Q: The target is a DUF86 domain-containing protein from Tannerellaceae, and the binder is a 93-residue minibinder.

Target sequence: MREKNKDKARLLHIIEAIDNIFEFTNNKTFETYRQNKMLRFAIIKNLEIILVHGYYQIRDEIVWATIETDLPPLREKVQLILKTL

Starting binder: DSVAELIRIFMRIHKKFMISAVEEVEEEAKEEDSEEHRKKVEQVLEALRELIDYYERLLILIKRSGGSDSLVREIEALLSEFREGYRRVQRLL

Modelled complex:
Amino acid sequence: MREKNKDKARLLHIIEAIDNIFEFTNNKTFETYRQNKMLRFAIIKNLEIILVHGYYQIRDEIVWATIETDLPPLREKVQLILKTL
Amino acid sequence: DSVAELIRIFMRIHKKFMISAVEEVEEEAKEEDSEEHRKKVEQVLEALRELIDYYERLLILIKRSGGSDSLVREIEALLSEFREGYRRVQRLL
């Protein structure tokens, strides 16, 4: 079904973007994040995929906290919904 | 239920990001009035407009589908915060 396939594809893109962020931040610290412009750009590009909306002027501390605190439960919920599709 | 929980996670992230963005441009305005600062203000307004439009549409869908009263109230509260943020940032132009 076309609409169900679009929903599934969207959720899979979210999972992929989250997993990219986890890969890029593996064994990294907040200080490394702040000092590495390429890392920050890569993370922000993947967050835009996840959030779907707008360009954000976001403090580095908020981005890092979101990765640590919000992305794991987000990934879990997206996976649960994918199983129903 | 799982969809409602997913929506709540997105709301938490969007709220955190937009509050931070609003506060950052307001603080910069106290000491700066540059073309780069004005571009940031305009970008924050655009992002707030997009989020307000998104959640207004989502609210309609949830009400039509018989979604929970608590989720409706949470989205309405978020919209109120985003609209207030928009007014605050708009005053910087």

What is the site like?

A: It combines a largely hydrophobic helical surface, including target Leu51, Ile62, Leu74 and Ile81, with a loop from His53 to Arg59. Target Asp70 and Lys77 add charge. The binder's first helix lies along the site, and its second meets the loop. All structures and outcomes here come from computation, so every statement about binding is a prediction, not a measurement.

Q: With the starting binder as the current lead, what does E5D/Q43A do?

A: The mutant is computed to be neutral. Binder Asp5 keeps glutamate's contact with target Lys77 and adds a salt bridge, while binder Ala43 and Lys40 newly touch target Tyr56. These additions bring no net gain, so neither swap is kept.

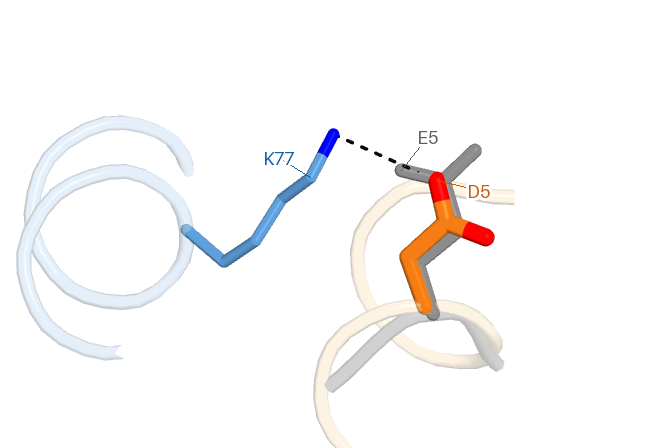
E5D beside target Lys77, with the old side chain gray, the new one orange and the target blue. Here and below, any dashes link polar atoms that lie close in one sampled model; the description keeps to bonds found in a majority of the models.

Q: How about F10I/E50D?

A: This pair also comes out neutral. Binder Phe10 rests against target Ile50, Leu51 and Leu74, and isoleucine gives up only Ile50. Binder residue 50 merely grazes the target loop with either acid.

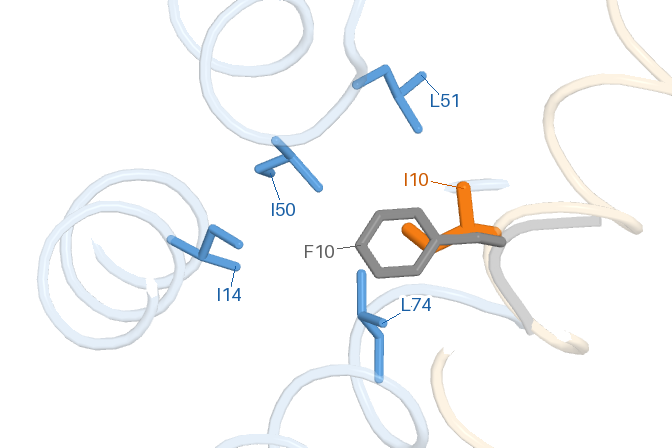
F10I among target Ile14, Ile50, Leu51 and Leu74.

Q: And R12E?

A: It is computed to be unfavorable. Binder Arg12 forms a salt bridge with target Asp70, whereas glutamate finds no lasting partner and probably repels that aspartate. Binder Lys16 and Ala21 also lose touch with target Ile62 and Gln57, respectively.

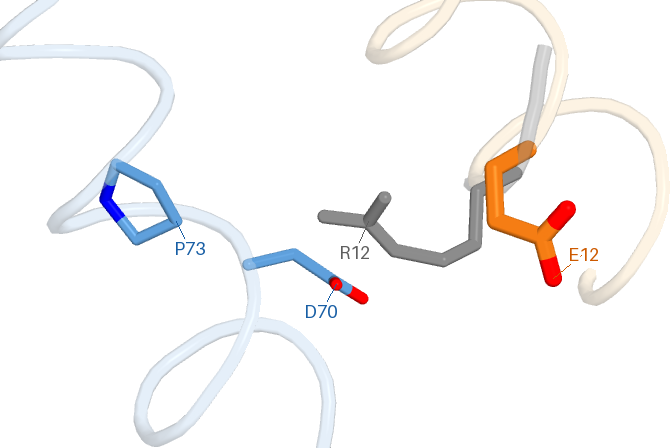
R12E near target Asp70 and Pro73.

Q: What happens with F17K?

A: The computed effect is strongly unfavorable. Binder Phe17 nestles among target Leu47, Leu51, Ile58, Ile62 and Thr66. With lysine the binder cannot be placed reliably, plausibly because a charge is costly in such greasy surroundings.

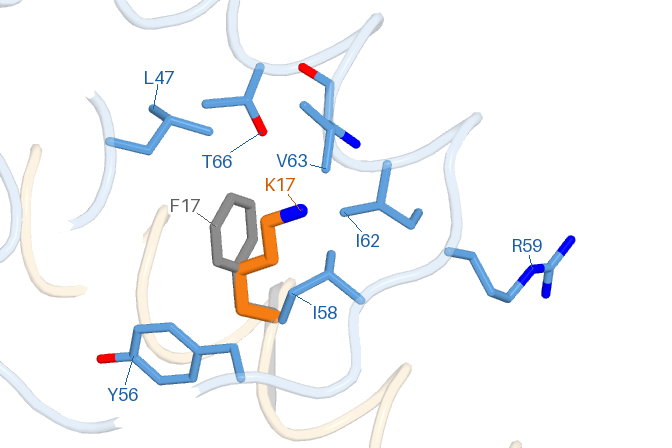
F17K laid onto the earlier pose, with target Leu47, Ile58, Ile62 and Thr66.

Q: What about K16D?

A: That swap is computed to be strongly unfavorable too. Binder Lys16 leans on target Ile62 and pairs with Asp70. The mutant has no dependable binding arrangement, and setting one acid against another is a likely contributor.

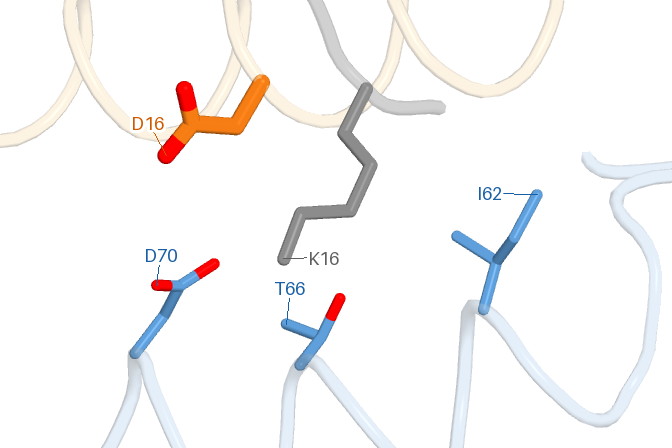
K16D with target Ile62, Thr66 and Asp70.

Q: How does F10Y fare?

A: It is computed to be neutral. Binder Tyr10 preserves the ring's contacts and hydrogen-bonds to the backbone of target Ile50. That bond may only repay the cost of taking the hydroxyl out of water.

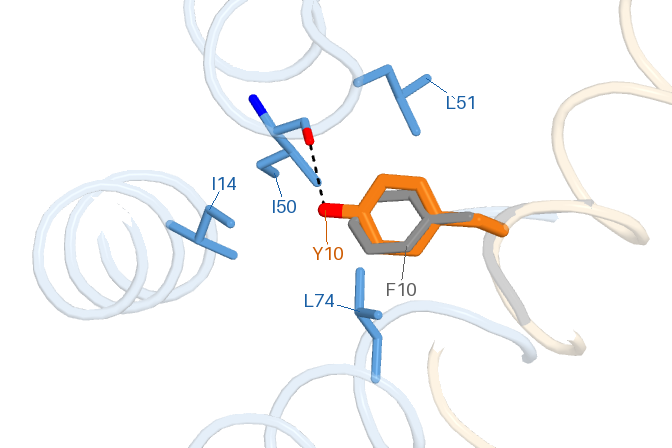
F10Y beside target Ile50, Leu51 and Leu74.

Q: And L51V, on the binder's second helix?

A: The prediction is essentially unchanged. Valine trades leucine's contact with target His53 for Tyr55, which binder His14 now reaches too. Elsewhere, binder Lys16 slips off target Ile62, and binder Ala21 off target Gln57.

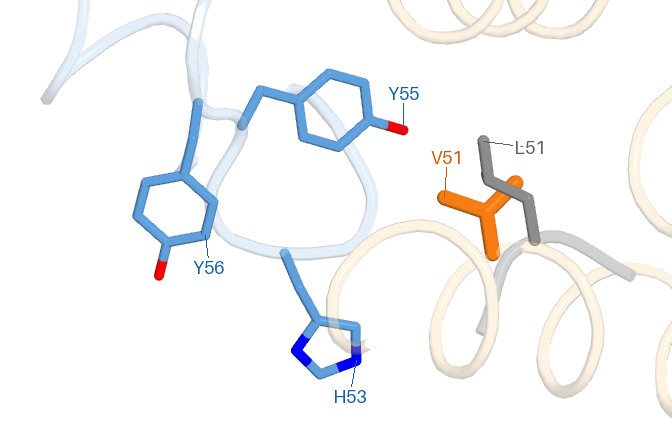
L51V near target His53, Tyr55 and Tyr56.

Q: What does K16Q/E24H do?

A: Together they are computed to be strongly unfavorable, leaving no trustworthy pose. Glutamine lacks the charge that pairs binder Lys16 with target Asp70, while binder Glu24 only brushes target Gln57 and Arg59 to begin with. The lost charge is the likelier cause, but this mutant cannot separate the swaps.

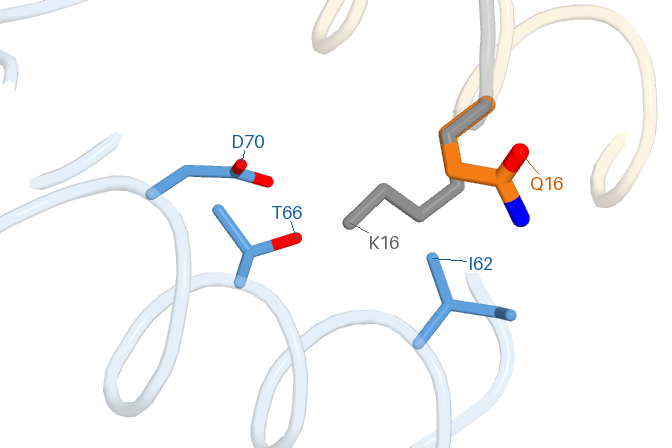
K16Q laid onto the earlier pose, with target Ile62, Thr66 and Asp70.

Q: What about F17Y/A47D?

A: This mutant is computed to be unfavorable. Binder Tyr17 hydrogen-bonds to target Thr66 and exchanges target Leu47 for Tyr55. Binder Asp47 bonds to target His53, where alanine had no regular partner, but binder Leu51 loses that histidine. Burying polar groups may cost more than the bonds return, though either swap could be responsible.

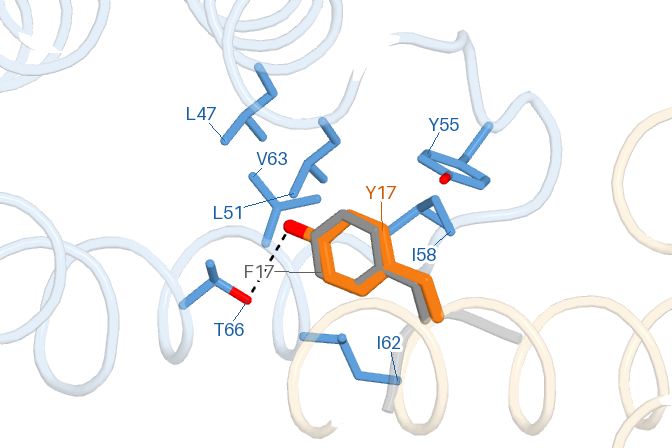
F17Y among target Leu47, Leu51, Tyr55, Ile58, Ile62 and Thr66.

Q: And I9V/F17L?

A: The result is computed to be strongly unfavorable. Binder Val9 loses target Pro73, and binder Leu17 reaches only target Tyr56 and Ile58. The whole binder shifts, shedding further contacts with target Thr66 and Gln57. The smaller side chains probably underfill the interface, although their separate shares are unknown.

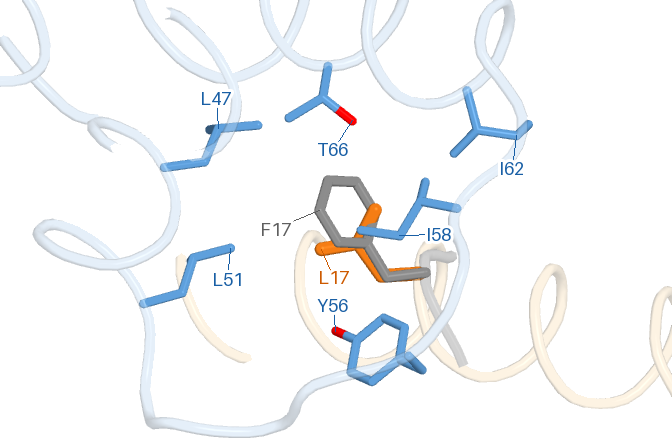
F17L with target Leu47, Leu51, Tyr56, Ile58, Ile62 and Thr66.

Q: How does F10Y/K16G turn out?

A: It is computed to be strongly unfavorable, and no convincing complex emerges. Since F10Y alone is neutral, suspicion falls on binder Gly16, which cannot pair with target Asp70 and may loosen the helix.

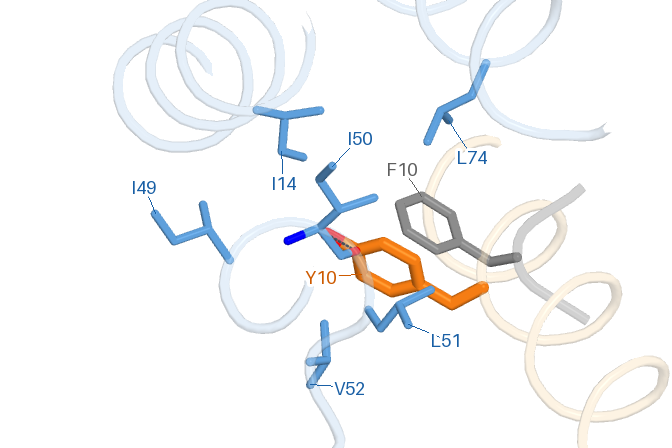
F10Y in this double mutant, near target Ile50, Leu51 and Leu74.

Q: What does A47V do?

A: Its computed effect is neutral. Binder Ala47 has no consistent contact, while valine reaches target Tyr55 and Tyr56. The contacts do not explain why this earns nothing.

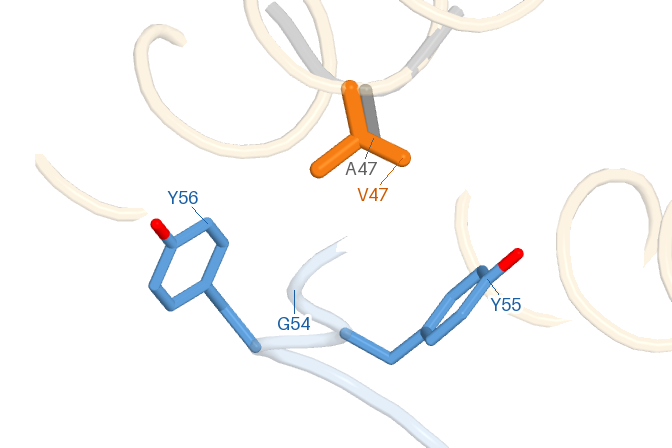
A47V beside target Gly54, Tyr55 and Tyr56.

Q: And E50M?

A: Again the prediction holds level. Binder Met50 settles against target His53, which glutamate only skims. Meanwhile target Gln57 gains contact with binder Glu24 and loses it with binder Val44.

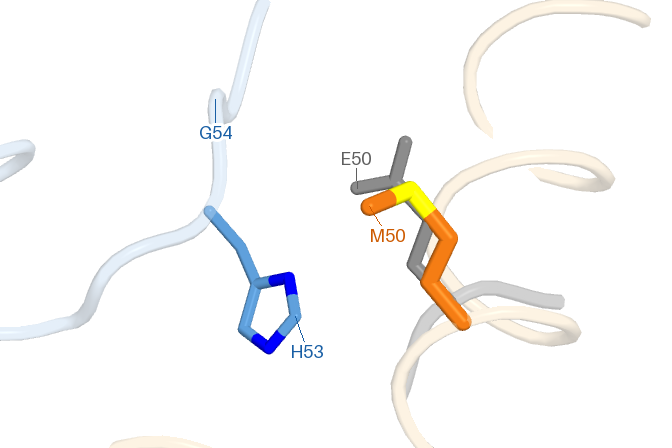
E50M near target His53 and Gly54.

Q: What about F10I alone?

A: It is computed to be neutral. Of phenylalanine's partners, binder Ile10 retains only target Leu74, and binder Ala21 and Val44 leave target Gln57. Position 10 seems tolerant of different bulky side chains. The starting binder remains the current lead.

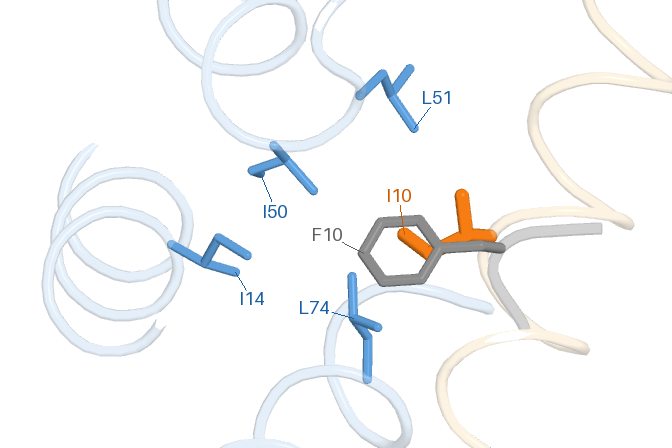
F10I alone, with target Ile14, Ile50, Leu51 and Leu74.

Q: How does L6V fare?

A: This swap is computed to be favorable, and the mutant becomes the current lead. Binder Val6 keeps leucine's contacts with target Leu74, Lys77 and Ile81 but drops Val78. Binder Lys16 also loses target Ile62, and binder Phe17 loses target Leu47. A smaller residue might let the helix sit more comfortably, but the contacts do not account for the gain.

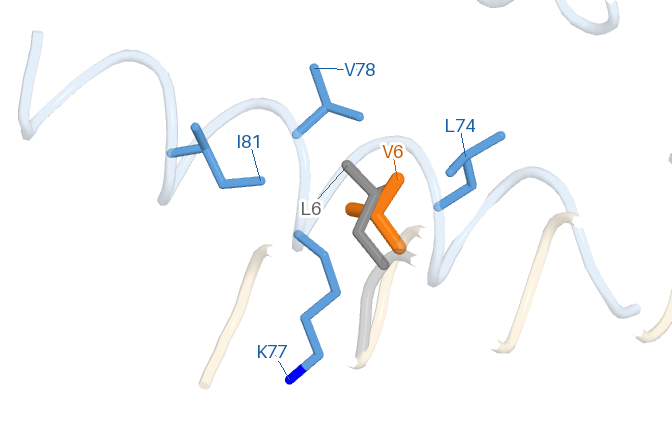
L6V among target Leu74, Lys77, Val78 and Ile81.

Q: With Val6 carried forward, what does Y54E do?

A: It comes out neutral. Binder Tyr54 lies against target His53, which glutamate hardly reaches, suggesting that this contact contributes little.

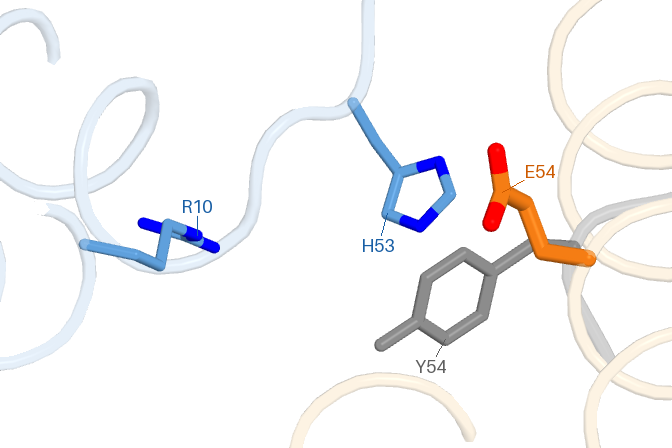
Y54E near target Arg10 and His53.

Q: And E5G/K16R?

A: The pair is computed to be neutral and is not kept. In the current lead, binder Lys16 hydrogen-bonds to target Thr66 and pairs with Asp70. Arginine does both and also touches target Ile62. Binder Gly5 nearly lets go of target Lys77, which binder Ile9 picks up. This fits a need for positive charge at position 16.

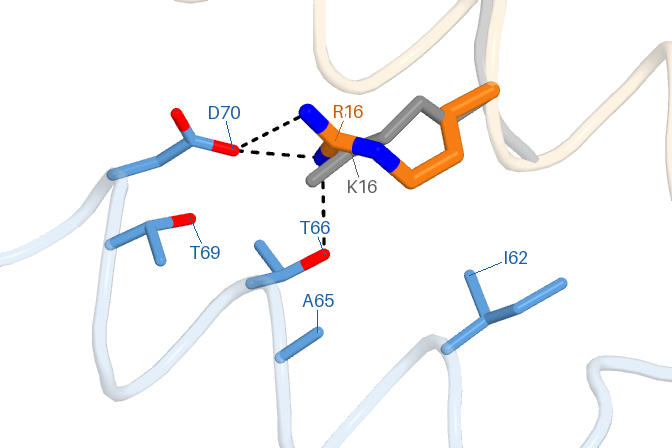
K16R with target Ile62, Thr66 and Asp70.

Q: What does A21T/E24I do?

A: It is computed to be favorable, and both swaps join the current lead. Binder Ala21 and Glu24 scarcely meet the target loop. Now binder Thr21 hydrogen-bonds to the backbone of target Gln57, and binder Ile24 lies across target Gln57, Ile58 and Arg59. Binder Ser20 also gains target Ile58 and a bond to the Arg59 backbone, while binder Phe17 recovers target Leu47. A closer fit to the loop probably explains the gain, though neither swap can be credited alone.

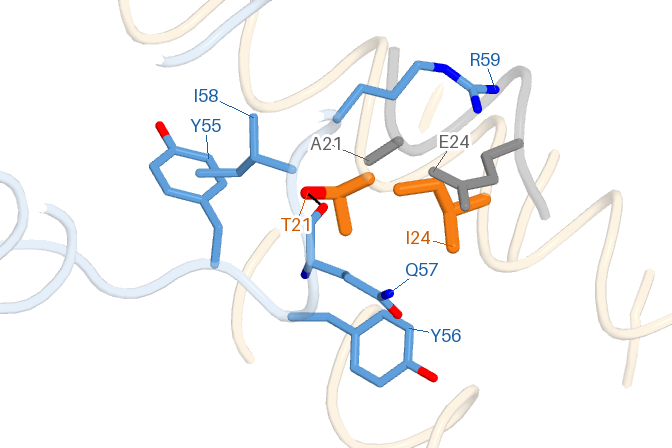
A21T and E24I beside target Gln57, Ile58 and Arg59.

Q: Which design is best overall?

A: The one carrying L6V/A21T/E24I. It is computed to be far more favorable than the start, and its interface is modelled with confidence.

Final binder: DSVAEVIRIFMRIHKKFMISTVEIVEEEAKEEDSEEHRKKVEQVLEALRELIDYYERLLILIKRSGGSDSLVREIEALLSEFREGYRRVQRLL

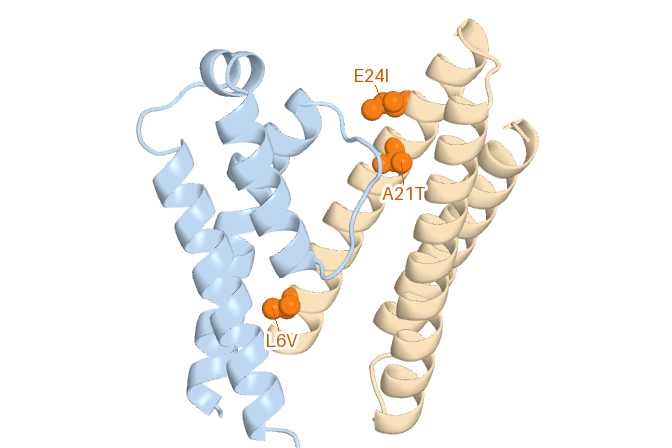
The final complex, with the target pale blue, the binder pale orange and side chains that differ from the start as orange spheres.

Q: So what does this target want from a binder?

A: The predictions favor a first helix that lays a hydrophobic stripe along the site through binder Val6, Ile9, Phe10, Ile13 and Phe17. Position 17 looks the most demanding of those varied, since every mutant replacing its phenylalanine fares worse. Valine is preferred to leucine at 6, while 10 accepts isoleucine or tyrosine.

They also favor positive side chains at binder positions 12 and 16, facing target Asp70, and a small hydrogen-bonding residue at 21 together with a hydrophobic one at 24 against the target loop. They argue against acids near target Asp70, removing the charge at binder position 16, or burying one at 17. Added contacts from the second helix bring no predicted benefit in these mutants.